The target is a putative zinc ribbon domain protein.

Target sequence: MDEMDDLPVCQSCGMPLEDDEMKGTNKDGSRSDDYCFYCFADGAFTRKMTLEEMIQSNIRFLDEWIRSTGIEMTEEEAIEQLREYLPTLKRWKS

Starting binder sequence: NKLRRRLFKLFFQILMLFQWLEFLAEKLKKKSKKGSKKGIKKMIKLKNKMKKYYNKSKRIYKKLYRSEKEENLFKQ

Predicted structure:
Amino acid sequence: MDEMDDLPVCQSCGMPLEDDEMKGTNKDGSRSDDYCFYCFADGAFTRKMTLEEMIQSNIRFLDEWIRSTGIEMTEEEAIEQLREYLPTLKRWKS
Amino acid sequence: NKLRRRLFKLFFQILMLFQWLEFLAEKLKKKSKKGSKKGIKKMIKLKNKMKKYYNKSKRIYKKLYRSEKEENLFKQ
């Protein structure tokens, strides 16, 4: 728990890079220090999308989040939070 | 505040885990039996991570909800 708070996170999807297995791959096969294996393979992002597309892709699962946690959040609140957070990650900066 | 930032970080991480699971499930439908074994292990790992994040989110929300009830007394 505490070690996960200190771990670097994927600069595309925010997931902790817990070990080399979770890291993506550069074109030469080496591990990425910035991106996870799901987001980044062979030196490129596995899914090309705009910031808006990433936000909308996340919103598709908002109802499931609410159902699973019992925590309520409107779509407007979720979009606002995503617009604030995502640009702090390298992939989504301007 | 610090607790709200942690809850939202978990919120985003859980939503991304749903997308990872969805994508892996689609890829497994296209693979042979041999190729799906490694993919199933990845899906189990992601589901376990999601359960941890759900539980952590609920704990943090309970702390925030308690604090918000105290603040609402001032708004009355």

All structures and binding effects described here are computed predictions, not experimental observations.

## Positions 11 and 57

What does F11R/S57D do to the starting binder? The modelled interface deteriorates sharply, and the start remains the current lead. Binder Phe11 rests against the target's Leu62, Trp65, Met73 and Ala78, while Ser57 only grazes the target. The candidate cannot be placed reliably. A charge in that nonpolar patch is plausibly costly, though the two substitutions cannot be separated.

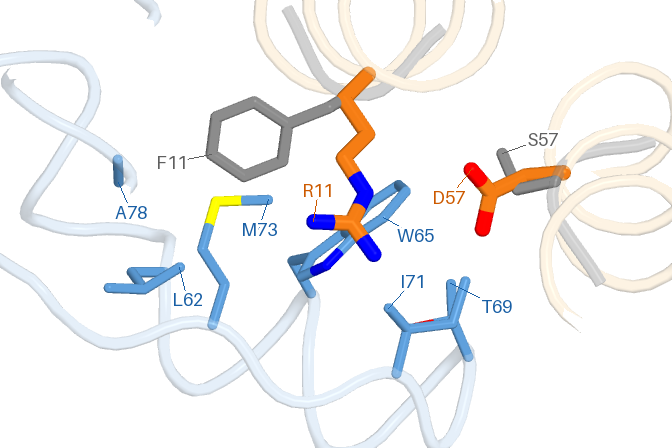
F11R/S57D laid onto the earlier pose, with old side chains gray, new ones orange and target residues, including Leu62, Trp65 and Thr69, blue. Each close-up shows one of several predicted models, with close polar atoms joined by dashes; the text goes by what most predictions agree on, which may be fewer bonds.

## Arginine at 19

How does Q19R fare? It is predicted to impair binding and is dropped. Binder Gln19 hydrogen-bonds to target Ser57 and lies against Phe61. With arginine the binding mode becomes uncertain, perhaps because a longer, charged side chain fits poorly there.

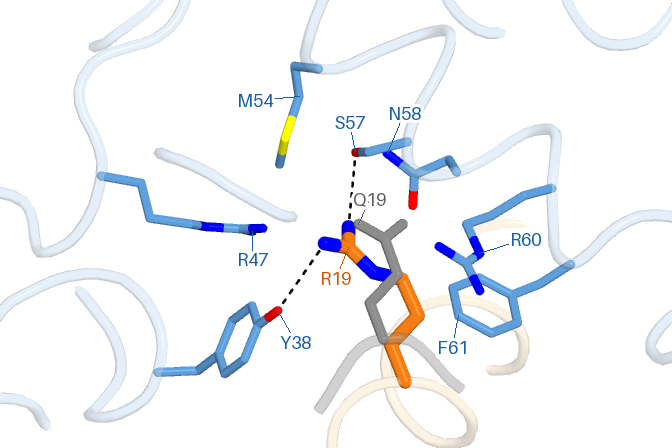
Q19R with target Ser57, Arg60 and Phe61.

## Tyrosine at 11

What comes of F11Y? This candidate is expected to reduce affinity greatly and is discarded. No dependable pose emerges, although only a hydroxyl is added. As with arginine, the likely difficulty is a polar group in the target's hydrophobic patch around Leu62 and Trp65.

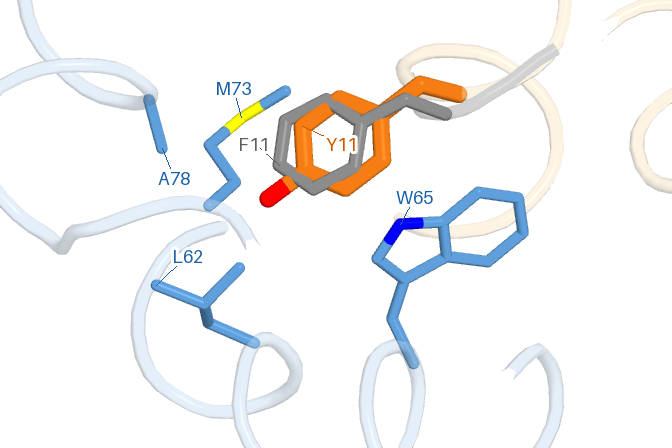
F11Y with target Leu62, Trp65, Met73 and Ala78.

## Methionine at 4

Does R4M matter? Predicted binding is essentially unchanged, so the current lead stays. Neither side chain holds a lasting contact with the target, and binder Phe8 merely trades target Tyr85 for Met73.

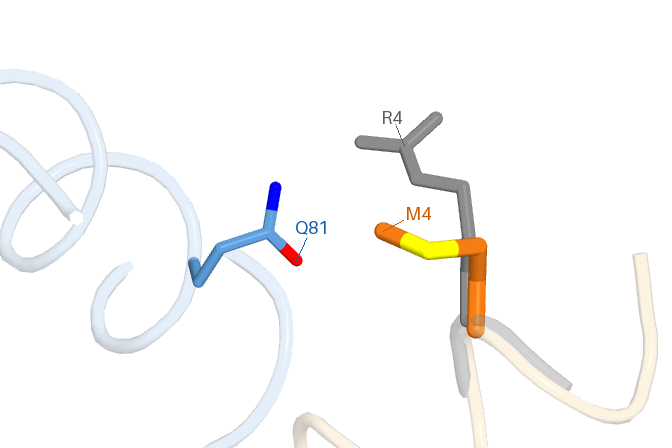
R4M with target Gln81.

## Positions 22 and 59

What follows from E22P/R59N? The modelled interaction gets weaker, and the pair is set aside. Binder Glu22 forms a salt bridge with target Arg60 and touches Phe61, whereas Arg59 has no regular partner. The new pose is unresolved, but proline removes the charge and tends to disrupt helices, making it the likelier cause.

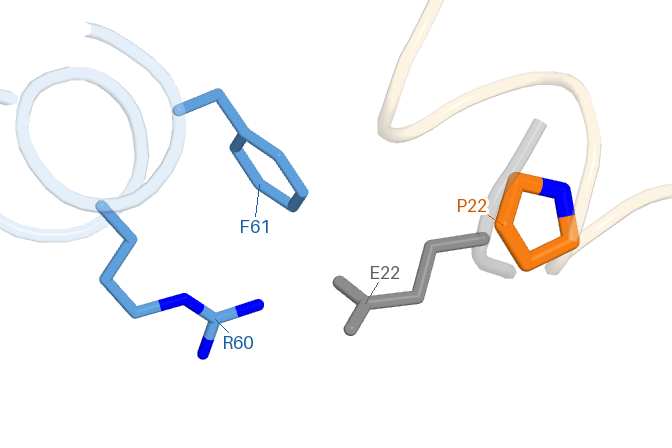
E22P with target Arg60 and Phe61.

## Positions 13 and 17

What is the effect of Q13R/L17M? Expected affinity holds level, and neither substitution is kept. Binder Arg13 retains glutamine's hydrogen bond to the backbone of target Gly14, while leaning on Pro16 instead of Met15. Binder Met17 meets target Met15 as leucine does. Preserving these roles may explain the tolerance.

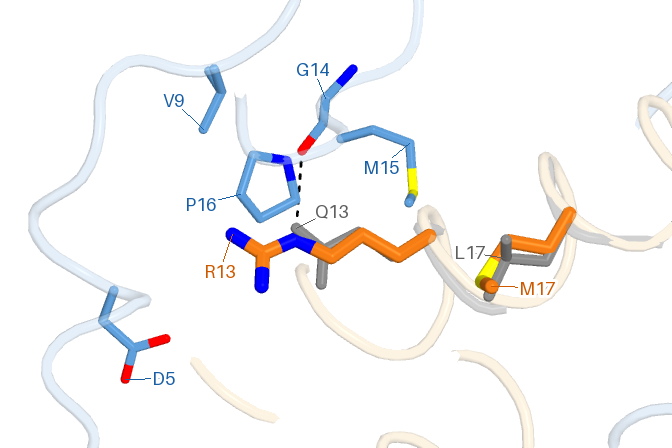
Q13R/L17M with target Gly14, Met15 and Pro16.

## Positions 49 and 61

How does K49V/Y61F compare? The modelled interface is about equal, leaving the current lead in place. Binder Val49 touches target Met4, giving up lysine's contact with Met15 and salt bridge to Glu18. A new bridge from binder Lys45 to target Asp19 may compensate. Binder Phe61 still reaches target Ile71 without tyrosine's hydroxyl.

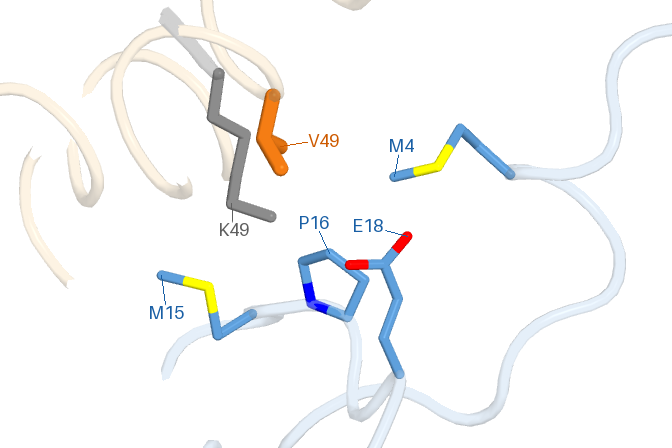
K49V with target Met4, Met15 and Glu18.

## Positions 53 and 54

What happens with Y53Q/Y54R? Predicted binding scarcely moves, and the pair is not adopted. Binder Gln53 loses tyrosine's packing against target Met4 and Met15, while Arg54 touches target Ser68 without the former hydrogen bond. Neither tyrosine appears essential in this pose.

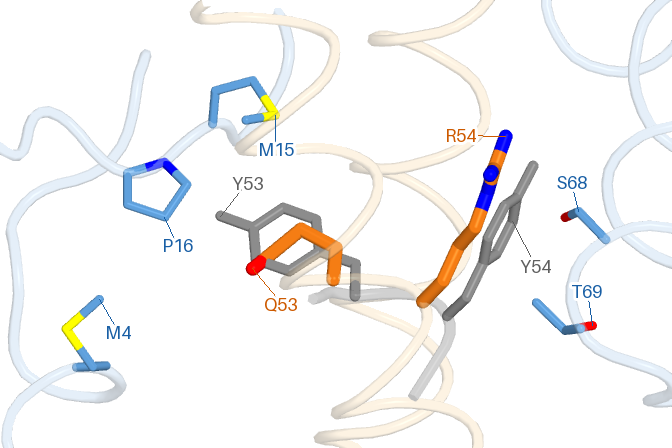
Y53Q/Y54R with target Met4, Met15 and Ser68.

## Leucine at 16

What about M16L? The modelled interaction gets much weaker, so methionine stays. Binder Met16 nestles against target Cys13 and Met54, and the leucine candidate has no trustworthy placement. Both residues are hydrophobic, which suggests that the site needs methionine's long, unbranched shape.

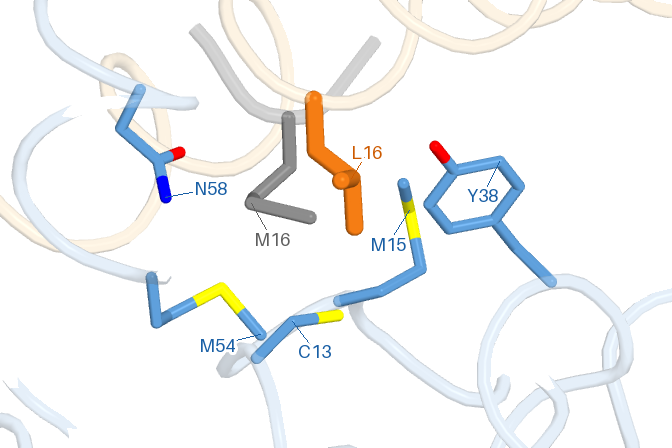
M16L with target Cys13, Met54 and Asn58.

## Positions 10 and 49

Where does L10M/K49A lead? It is expected to reduce affinity and is not carried forward. Binder position 10 stays clear of the target, and Ala49 loses lysine's contacts with target Met15 and Glu18. The earlier valine candidate also lacks that salt bridge at no apparent cost, so its loss is an incomplete explanation. Alanine's lack of packing may contribute, as may Met10.

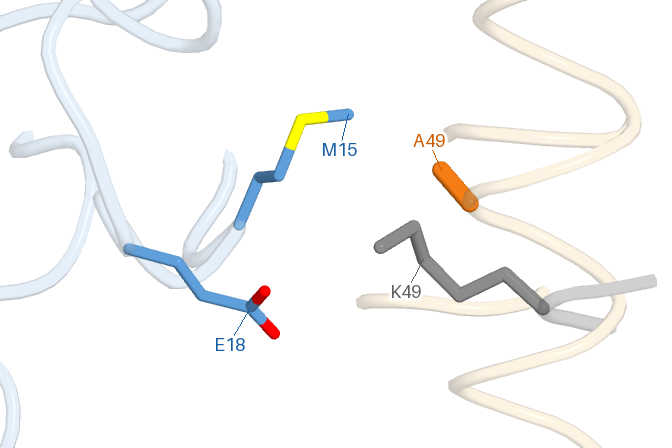
K49A with target Met15 and Glu18.

## Glutamine at 59

Does R59Q make a difference? The modelled interface stays much the same, as does the current lead. Neither residue engages the target consistently. This tolerance supports the suspicion that proline is the costly part of E22P/R59N.

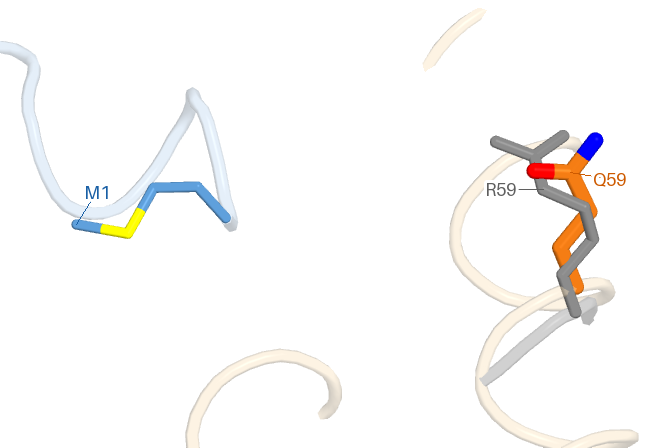
R59Q with target Met1.

## Positions 4 and 64

What does R4K/L64Y bring? The modelled interface improves, and this candidate becomes the current lead. Binder Lys4, like arginine, has no stable target contact, while Tyr64 brushes target Asp2 and Asp5, which leucine does not engage. The pose shifts: binder Phe8 leaves target Tyr85 and gains Glu84, binder Lys9 takes up Tyr85, and binder Phe11 adds target Gln81. This reseating may underlie the gain, but neither substitution can be credited alone.

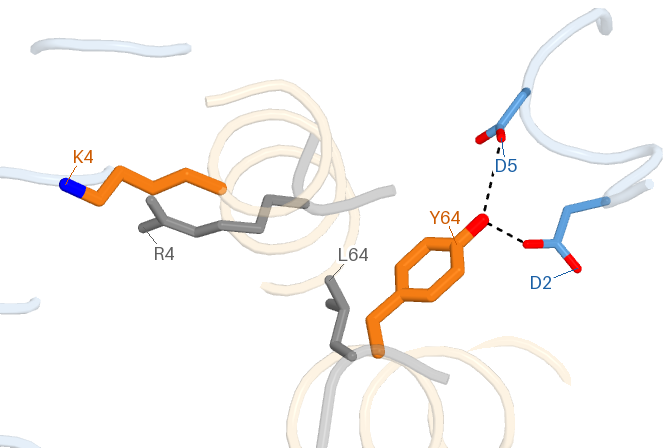
R4K/L64Y near target Asp2 and Asp5, with the old binder laid onto the new pose.

## Leucine at 18

How does F18L perform? It is predicted to improve binding and joins R4K/L64Y in the current lead. Binder Leu18 touches the same target residues as phenylalanine: Phe61, Glu64 and Trp65. Elsewhere some contacts lapse, but binder Phe12 gains target Leu89, Trp20 gains target Cys13, and Glu22 gains target Phe61. The smaller side chain may let the first helix settle more snugly.

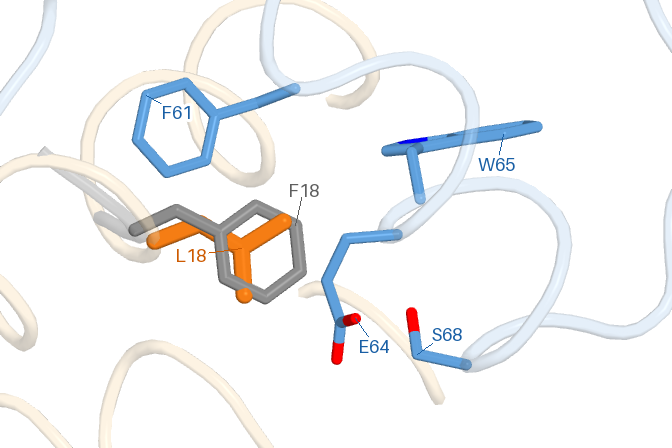
F18L with target Phe61, Glu64 and Trp65.

## Positions 19 and 49

What results from Q19E/K49R? The modelled interface deteriorates, and the current lead stands. Where binder Gln19 now touches only target Phe61, glutamate adds salt bridges to Arg47 and Arg60 and hydrogen bonds to Ser57 and Asn58. Binder Arg49 swaps lysine's bridges to target Asp19 and Glu21 for one to Glu18. However, the pose moves, and binder Phe8, Phe11 and Phe12 each lose a contact. The added polar bonds may not repay altered packing and the cost of shedding water, though either substitution could be responsible.

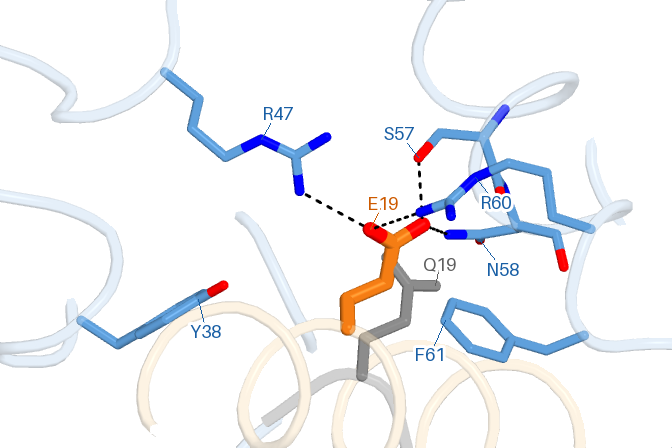
Q19E with target Arg47, Ser57, Asn58 and Arg60.

## Positions 8 and 62

How does F8R/K62R turn out? Expected affinity is little changed, and the pair is left behind. Binder Arg8 lies against target Gln81 and Glu84 just as phenylalanine does, so these polar neighbors seem not to need a ring. Binder Arg62 keeps lysine's contact with target Thr69 and adds hydrogen bonds to the backbone of Ser68 and Thr69, without net benefit.

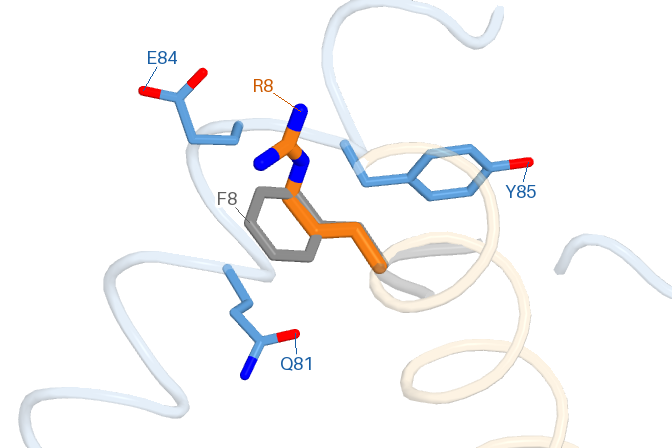
F8R with target Gln81, Glu84 and Tyr85.

## Positions 16 and 53

What does M16A/Y53V do? It is predicted to impair binding severely, so the current lead is retained. Binder Ala16 keeps methionine's contact with target Cys13 and adds Gly14 and Met15, but binder Gln13 loses its hydrogen bond to the Gly14 backbone. Binder Val53 keeps target Pro16 while losing tyrosine's Met15 contact and hydrogen bond to Glu18. Given the M16L result, losing methionine is a plausible cause, although Tyr53 may matter more in the shifted pose.

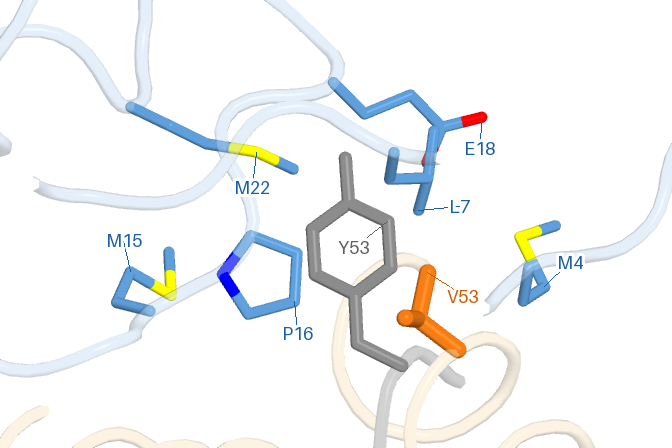
Y53V with target Met15, Pro16 and Glu18.

## What the predictions favor

The best design carries R4K/F18L/L64Y. It is predicted to bind far better than the start, and its interface is modelled with confidence.

Final sequence: NKLKRRLFKLFFQILMLLQWLEFLAEKLKKKSKKGSKKGIKKMIKLKNKMKKYYNKSKRIYKKYYRSEKEENLFKQ

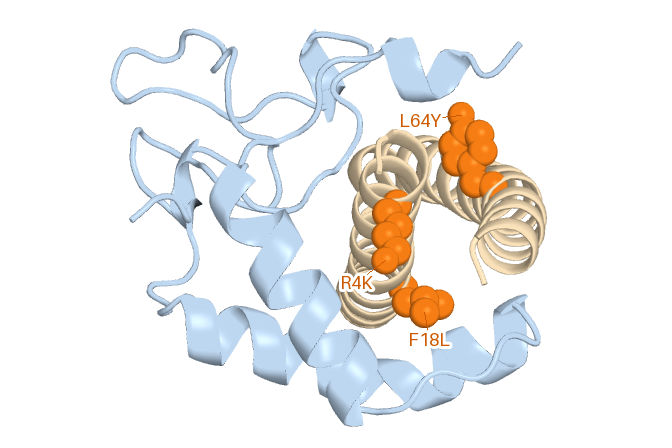
The final complex, with the target pale blue, the binder pale orange and side chains that differ from the start as orange spheres.

The predictions favor a hydrophobic face on the binder's first helix. They support phenylalanine at 11 against target Leu62 and Trp65, methionine at 16 beside target Cys13, and leucine over phenylalanine at 18 near target Phe61. Binder Phe12, Leu15 and Trp20 also pack broadly, but are never varied. Around this core, the favored arrangement has a side chain at 13 that hydrogen-bonds to the target's Gly14 backbone, and neutral glutamine at 19.

The second helix adds polar contacts, with binder Lys49 pairing with target Asp19 and Glu21, and Tyr64 hydrogen-bonding to target Asp5 in the final model. Binder positions 4, 8, 17, 54 and 59 appear more forgiving.

The models argue against polar groups at binder position 11, shorter or branched residues at 16 and, more tentatively, charge at 19 or proline at 22. Extra salt bridges and hydrogen bonds do not by themselves bring stronger predicted binding.